Side-chain changes in a minibinder against a bacterial flavin reductase domain protein

The site on this target, a bacterial FMN-binding flavin reductase domain protein, posed a mixed chemical problem. Flexible, positively charged arginines lay among polar and hydrophobic residues, so a binder had to cover nonpolar surface while compensating charged groups for the water it displaced. Changes to a 77-residue minibinder were tried in rounds, each on the best design so far, called the working design. All structures and binding outcomes were computed predictions rather than measurements.

Target sequence: MSTIDRARFRQVMGHVPTGVVVITSQDPGGRPVGLACNSFTSVSLDPPLVLFCAAGGSSTLPALRAAGAFRVNVLEAGQESLCRRFATRGVDRFAGVDWTPAHGGPRLAGAVAGMDCAVLEEHAAGDHVIVVGRVLRLAETTGGAPLVFHRGRYGSFAVGADLLG

Starting binder sequence: MNYNDLLYRLDAAGETNPALARFKERSLEIANKAEDEAEPLDNPFMDTGLLEVLAPKLIRRFRREFGAERAREVLGV

A model of the two together, with the target as the first chain:
């Protein structure tokens, strides 16, 4: 069993519900760049480390690498269209997007949380690169529900009735 | 219905029905070919745009092969 079908692997992985983030940074000219990803996770408490994975051919990765910095924008439940924009190639991803500068990269308006990071390490892993970031600044907003990706669909988190008792 | 919903439904039905399992395998082949011909993505695990194009075509192929009642039972359409 040396070959797992790519579409089957993607289908099975879809059972793992994920948060959705947009990773932002800047190119050498100071222009904003960013990509959508659902591979973001915590790595370490001390030092505070996170990671995400980007396709090896990512159009954002070269700029992020050169900047040595990025921001994680944790998307809010109503931001599916923003996510889809940052997953689309061949368009100006920042056209019409409400953002402000932040230490690691553009802060996207409406995100439920943000993290400004320095790039610590990169690891080649098959057709992707694992980017490890050292968290330098944290932010959160009140009251937002997270955007969740599960089985190819976008949704949100709500506390179940049984959990509330 | 999107492509992921289609595949999840076909996977369940194909556990006990070889014809449905073969249809799923052909559907995976079609999806992989479409992805290979498309512009590369930053995150291929979250691609839903291609799925929106493929799902109607795969549903029509399912109806041609198995009929409308079977499509309603298996795919919910």
């Amino acid at each position: 069993m040396s070959t797992i079908d790519r579409a089957r692997f993607r289908q099975v992985m879809g059972h793992v519900p994920t948060g959705v983030v947009v990773i932002t940074s800047q190119d050498p000219g100071g222009r904003p760049v960013g990509l959508a990803c659902n591979s973001f996770t915590s790595v370490s408490l001390d030092p505070p480390l996170v990671l995400f994975c980007a396709a090896g051919g990512s159009s954002t990765l070269p700029a992020l690498r050169a900047a040595g910095a990025f921001r994680v924008n944790v998307l809010e439940a109503g931001q599916e269209s923003l996510c889809r924009r940052f997953a689309t190639r061949g368009v100006d991803r920042f056209a019409g997007v409400d953002w402000t500068p932040a230490h690691g990269g553009p802060r996207l308006a409406g995100a439920v949380a943000g993290m400004d990071c320095a790039v610590l390490e990169e690891h080649a892993a098959g057709d992707h690169v694992i980017v490890v970031g050292r968290v330098l600044r944290l932010a959160e907003t009140t009251g937002g529900a997270p955007l969740v990706f599960h089985r190819g669909r976008y949704g949100s988190f709500a506390v179940g009735a049984d959990l509330l008792g | 219905m999107n492509y992921n919903d289609l595949l999840y439904r076909l996977d369940a039905a194909g556990e006990t029905n070889p014809a449905l399992a073969r249809f799923k395998e052909r559907s995976l082949e079609i999806a992989n070919k479409a992805e290979d011909e498309a512009e590369p993505l930053d995150n291929p695990f979250m691609d839903t745009g291609l799925l929106e194009v493929l799902a109607p075509k795969l549903i029509r192929r399912f109806r041609r092969e198995f009929g409308a009642e079977r499509a309603r039972e298996v795919l919910g359409v």

In the starting model, the binder's first helix lay against target Gln11, His15 and Arg151, and its second helix against the target stretch from Asp5 to Arg10. The long binder loop that followed ran past target Arg89 to a largely hydrophobic surface, and the third helix met target Arg84.

In round 1, asparagine in place of Phe45 was predicted to leave the binder holding the target less tightly. This loop phenylalanine had rested against target Phe9 and His128, and the variant could not be placed on the target with confidence. A small polar amide was probably a poor substitute for a ring among these aromatic neighbours.

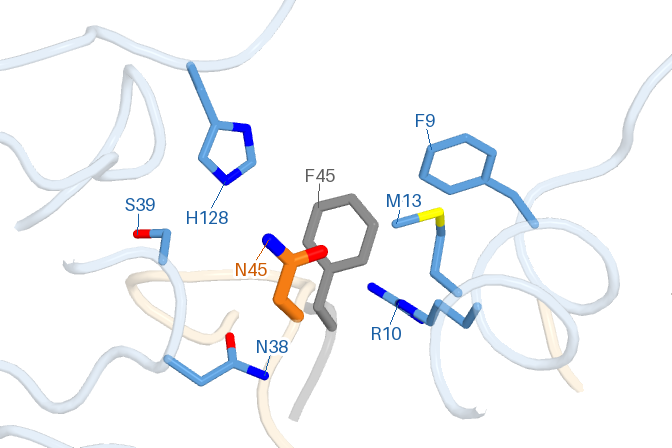
Asparagine in place of binder Phe45 near target Phe9 and His128, with the old side chain in gray, the new one in orange and target residues in blue. These views use one predicted model apiece and draw its polar contacts as dashes; a bond that most other predictions lack is treated as absent in the text.

For predicted binding, valine in place of Met46 was detrimental in round 2. From the binder loop, methionine had reached target Val20, Cys37, Asn38, Phe149 and Tyr154. No reliable complex emerged with valine, whose short, branched side chain presumably could not span that surface despite being hydrophobic.

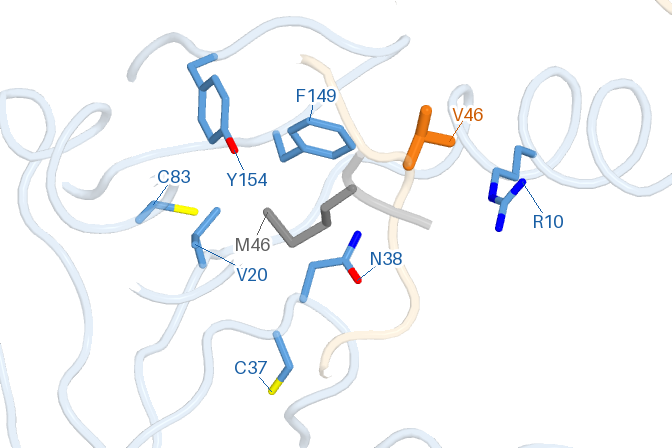
Valine in place of binder Met46, with target Val20, Cys37, Asn38, Phe149 and Tyr154.

Round 3 set leucine in place of Asp5 and alanine in place of Pro44 against the working design, and the predicted advantage went to the working design. Binder Asp5, on the first helix, had formed a salt bridge with target Arg153. In the loop, Pro44 had touched target His128 and accepted a backbone hydrogen bond from target Arg10. The variant's position was uncertain, and either the lost charge or a more flexible loop could have been responsible.

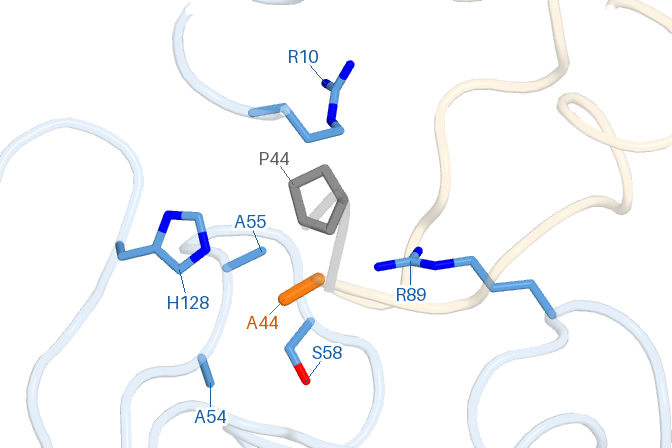
Alanine in place of binder Pro44, laid onto the earlier design's pose, with target Arg10 and His128.

Phenylalanine in place of Glu39, in round 4, probably loosened binding, according to the prediction. The loop glutamate had lain against target Arg89, and the variant had no dependable placement. Although no salt bridge had been modelled there, an acid may have suited the nearby positive charge better than a bulky neutral ring.

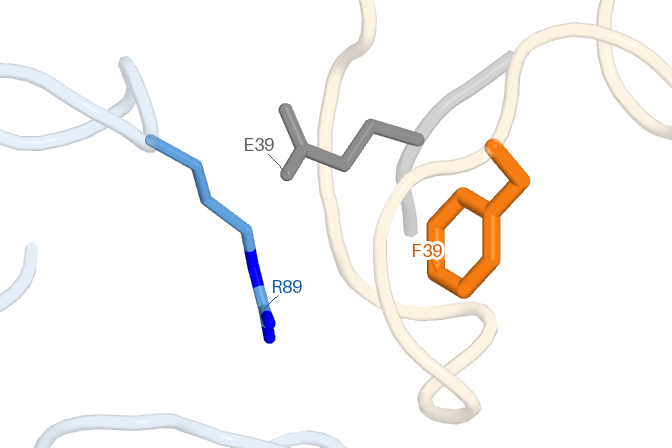
Phenylalanine in place of binder Glu39, laid onto the earlier design's pose, with target Arg89.

In round 5, aspartate in place of Tyr8 was beneficial for predicted binding. The tyrosine, on the first helix, had leaned on target Gln11, His15 and Arg151 and hydrogen-bonded to the Gln11 backbone. Aspartate exchanged these contacts for a salt bridge with Arg151, suggesting that matching charge mattered more here than covering surface. Nearby, binder Asn2 met target Arg153, the binder Asn4 backbone bonded to target Arg151, and binder Asp11 bonded to target Gln11, while binder Pro44 lost its hydrogen bond to target Arg10. The variant became the working design.

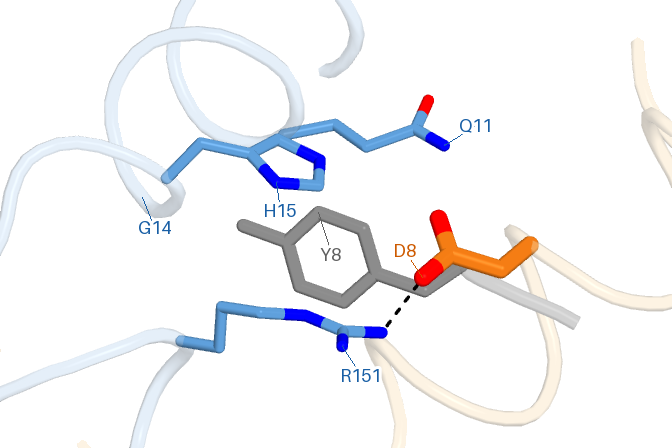
Aspartate in place of binder Tyr8, with target Gln11, His15 and Arg151.

Round 6 compared tyrosine in place of Asp8 and tyrosine in place of Pro40 with the working design, which held a large predicted advantage. The acid that paired with target Arg151 was gone, as was a loop proline that only grazed target Arg89, and no credible complex was found. Because the starting design had docked with Tyr8, the change at Pro40 probably contributed, perhaps by altering the loop's shape.

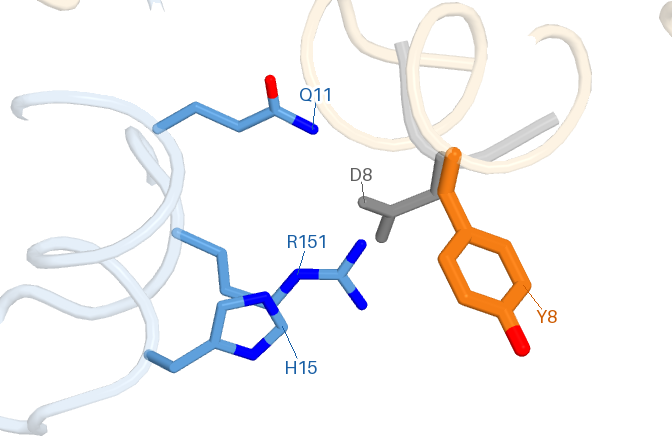
Tyrosine in place of binder Asp8, with target Gln11, His15 and Arg151.

Aspartate in place of Glu39 and threonine in place of Asp42, in round 7, were expected to leave binding much weaker. Binder Glu39 had contacted target Arg89. Its loop neighbour Asp42 had formed a salt bridge with target Arg93 and hydrogen bonds with target Ser58, Thr60 and the backbones of Ala55 and Ser59. The variant could not be docked reliably. Losing the carboxylate within that network was the likelier cause, although neither change was tested alone.

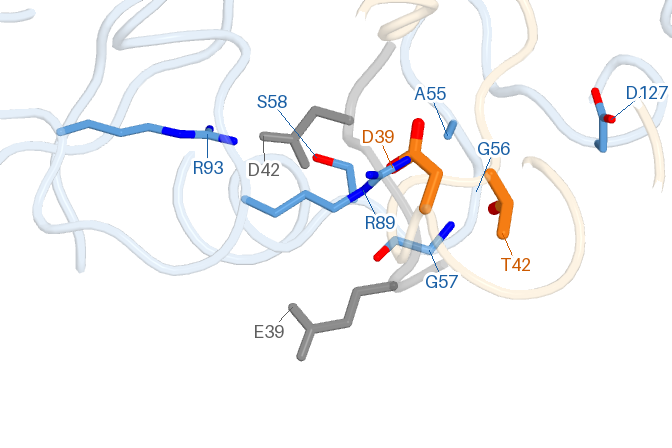
Threonine in place of binder Asp42 and aspartate in place of Glu39, laid onto the earlier design's pose, with target Ala55, Ser58, Arg89 and Arg93.

For modelled binding, phenylalanine in place of Tyr3 was detrimental in round 8. Neither ring made lasting contact with the target from this first-helix position, so direct contacts did not explain the result. Elsewhere, binder Asp8 gained a hydrogen bond to target Gln11, but binder Asn2, Asn4 and Lys24 lost contacts with target Arg153, Arg151 and Gln11, respectively.

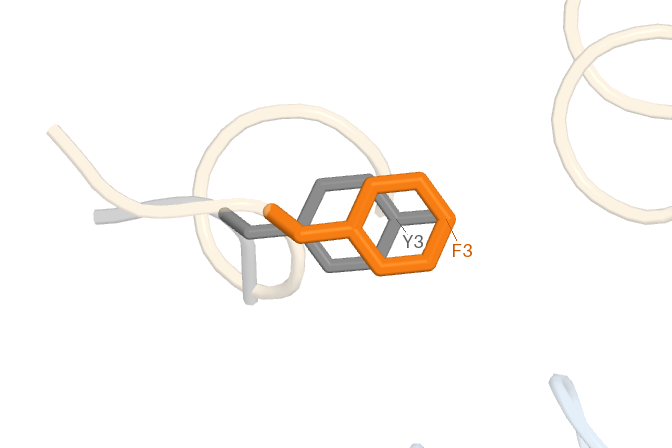
Phenylalanine in place of binder Tyr3, with no target residue close enough to be drawn.

When valine in place of Leu28 and aspartate in place of Leu41 were weighed against the working design in round 9, the prediction strongly favored the working design. Leu28, on the second helix, had sat against target Ala7 and Arg8, and Leu41, in the loop, against target Arg89. The variant lacked a trustworthy bound arrangement. Lost packing at either position may have outweighed any attraction between the new acid and the arginine.

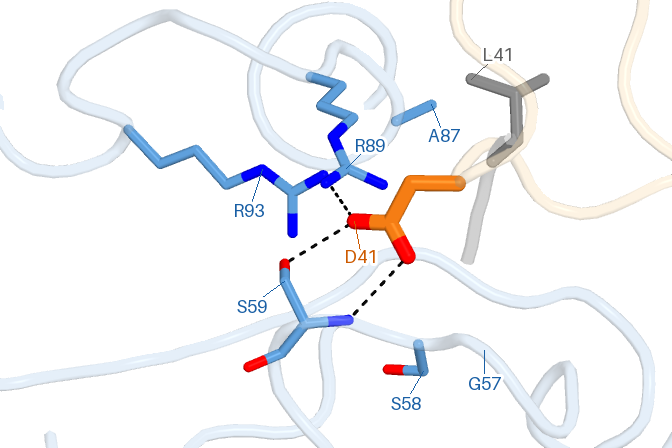
Aspartate in place of binder Leu41, with target Ser58, Arg89 and Arg93.

In round 10, arginine in place of Asn32 was predicted to leave the binder far less tightly bound. From the second helix, the asparagine had touched target Arg6 and hydrogen-bonded to target Asp5 and the Ala7 backbone. The modelled complex became unreliable, plausibly because arginine was too long for this close fit and brought positive charge beside Arg6.

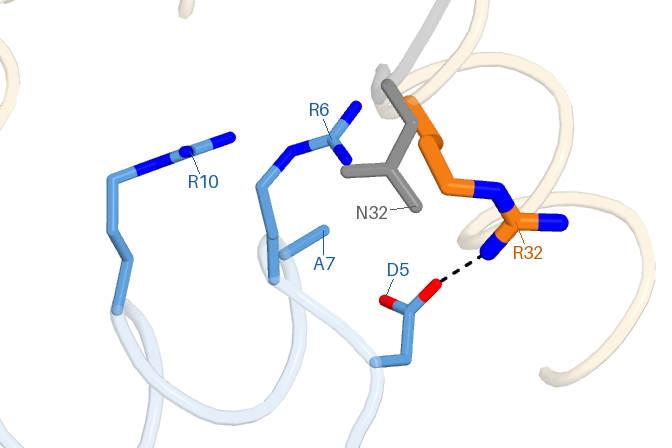
Arginine in place of binder Asn32, with target Asp5, Arg6, Ala7 and Arg10.

Tryptophan in place of Ala38, in round 11, was detrimental to computed binding. Both residues merely brushed target Arg89 from the binder loop. The large ring therefore added no steady contact, and the contacts offered no clear reason for the decline.

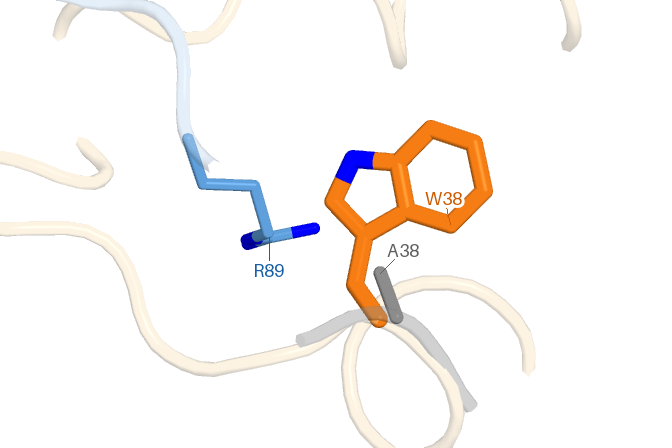
Tryptophan in place of binder Ala38, with target Arg89.

Round 12 matched glutamate in place of Leu28 and phenylalanine in place of Glu52 against the working design, which was predicted to be far ahead. The first change put a charge where leucine had covered target Ala7 and Arg8, and the second removed the third helix's salt bridge with target Arg84. Either could have explained why the variant found no convincing position on the target.

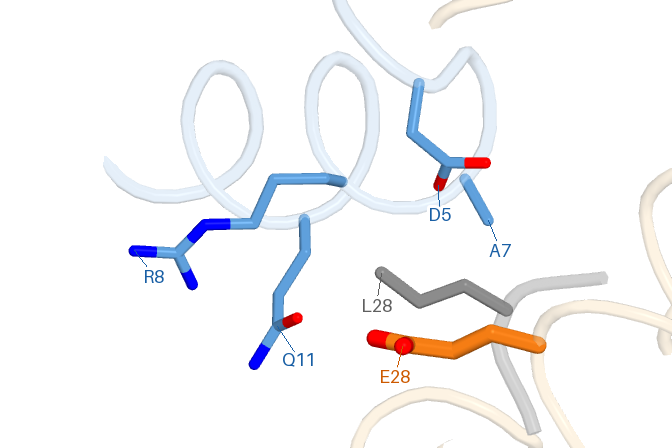
Glutamate in place of binder Leu28, with target Asp5, Ala7 and Arg8.

In round 13, phenylalanine in place of Leu7 and isoleucine in place of Asp8 probably weakened binding, as modelled. Phenylalanine lay against target Gln11, as leucine had. Isoleucine touched target His15 and Arg151 but could not keep the salt bridge, and hydrogen bonds from binder Asn4 to target Arg151 and from binder Lys24 to target Gln11 disappeared. This fitted a preference for an acid at binder position 8, without excluding a cost from phenylalanine.

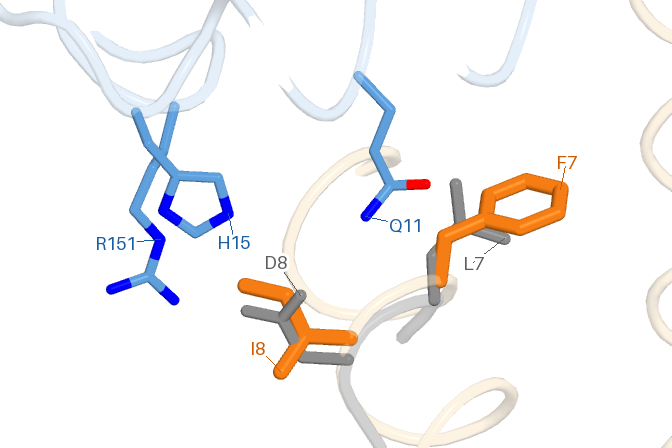
Isoleucine in place of binder Asp8 and phenylalanine in place of Leu7, with target Gln11, His15 and Arg151.

For predicted binding, tryptophan in place of Asp8 and isoleucine in place of Asp11 were strongly detrimental in round 14. These first-helix aspartates had paired with target Arg151 and Arg8, respectively, and Asp11 had also bonded to target Gln11. No well-defined complex remained, presumably because hydrophobic side chains left those polar groups without partners.

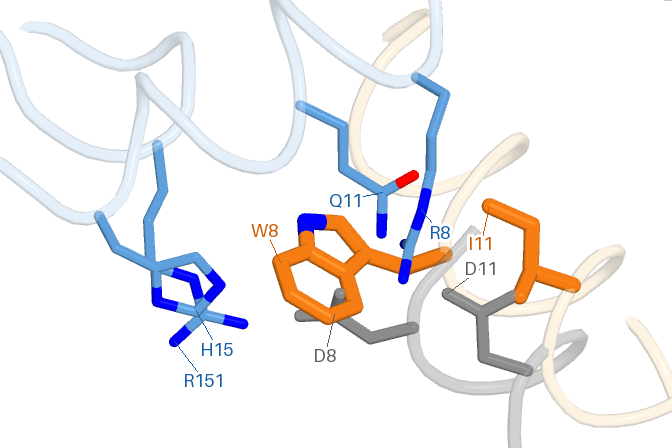
Tryptophan in place of binder Asp8 and isoleucine in place of Asp11, with target Arg8, Gln11 and Arg151.

Round 15 set glutamate in place of Asp11 and tyrosine in place of Lys24 against the working design, and a large predicted advantage went to the variant. Glutamate kept the salt bridge with target Arg8 and the hydrogen bond to target Gln11. On the second helix, Lys24 had also bonded to Gln11 but held its positive charge close to Arg8, whereas tyrosine hydrogen-bonded to both and rested against Gln11. Binder Asp8 gained hydrogen bonds to target Gln11 and His15, while the binder Asn4 backbone lost its bond to target Arg151. Relief of charge repulsion was a plausible explanation, but the longer acid could also have helped. Both changes were carried forward.

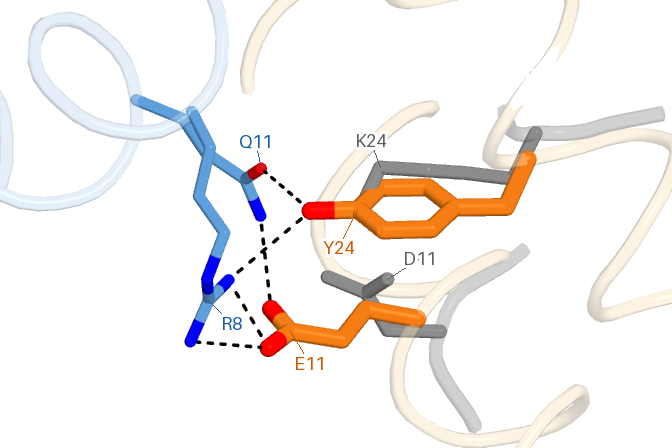
Tyrosine in place of binder Lys24 and glutamate in place of Asp11, with target Arg8 and Gln11.

Aspartate in place of Asn43 and tyrosine in place of Phe45, in round 16, were predicted to leave the binder less tightly bound. In the loop, Asn43 had hydrogen-bonded to target Asn38, whereas aspartate bonded to that residue's backbone and touched target Cys37. Tyrosine stayed against target Phe9 but traded target Arg10 for Met13. Binder Met46 gained target Ala36 and Cys83 and lost Tyr154, suggesting that the changes together seated the loop less favorably.

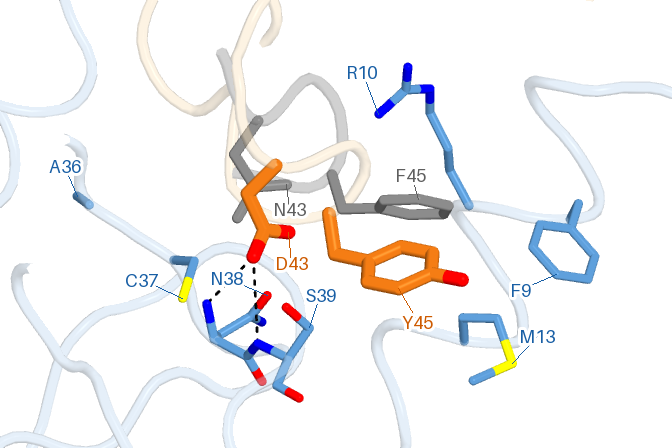
Tyrosine in place of binder Phe45 and aspartate in place of Asn43, with target Phe9, Met13, Cys37 and Asn38.

In round 17, tyrosine in place of Asp8 was strongly detrimental to predicted binding. Tyrosine recovered its original packing and its bond to the target Gln11 backbone, but gave up aspartate's salt bridge with target Arg151 and hydrogen bonds to target Gln11 and His15. Binder Asn2, Asn4 and Asp5 also lost contacts with Arg151, implying that Asp8 helped hold this arginine against the start of the binder.

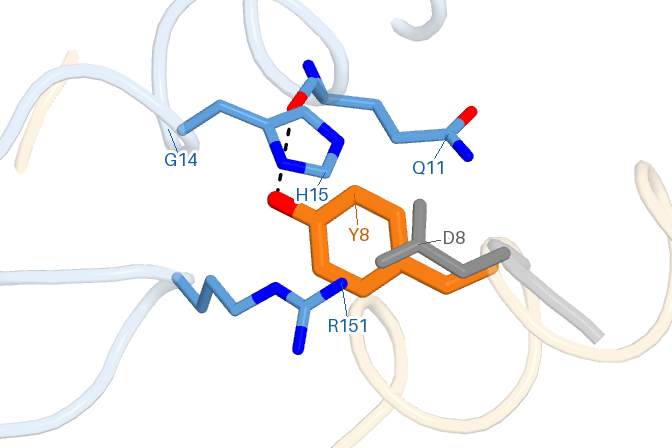
Tyrosine in place of binder Asp8, with target Gln11, Gly14, His15 and Arg151.

The best design overall came from round 15 and carried aspartate in place of Tyr8, glutamate in place of Asp11 and tyrosine in place of Lys24. Its interface was modelled with confidence, and its predicted binding was far better than that of the starting design.

Final binder sequence: MNYNDLLDRLEAAGETNPALARFYERSLEIANKAEDEAEPLDNPFMDTGLLEVLAPKLIRRFRREFGAERAREVLGV

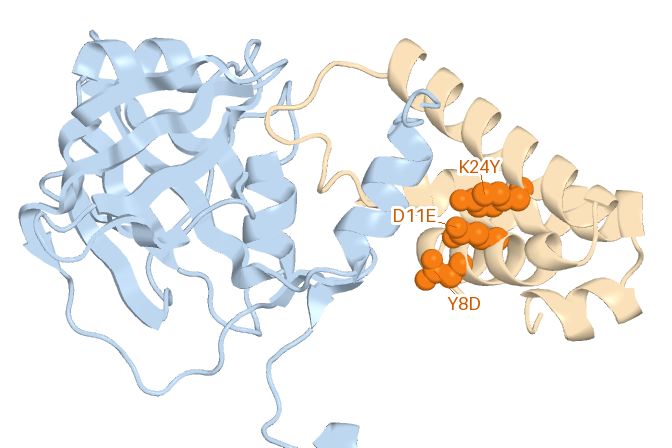
The whole final complex, with the target in pale blue, the binder in pale orange and the side chains that differ from the start as orange spheres.

The predictions favored a binder that met this target's arginines with well-placed acids. The clearest case was binder Asp8 facing target Arg151, where aspartate outperformed tyrosine in both directions of the exchange. Beside target Arg8 and Gln11, they favored binder Glu11 with a neutral, hydrogen-bonding Tyr24, supported only as a pair. Binder Asp5, Asp42 and Glu52 supplied further salt bridges but were changed only alongside other residues, and those from binder Glu35 and Asp36 went untested.

Among these charges, the predictions favored close-fitting binder side chains: phenylalanine at 45, a long, flexible methionine at 46, a small amide at 32 and, less certainly, leucine at 28. They argued against replacing interface acids with hydrophobic residues, placing positive charge beside target Arg6 or Arg8, shortening the loop's hydrophobic side chains, and adding bulk where the loop only skimmed the target.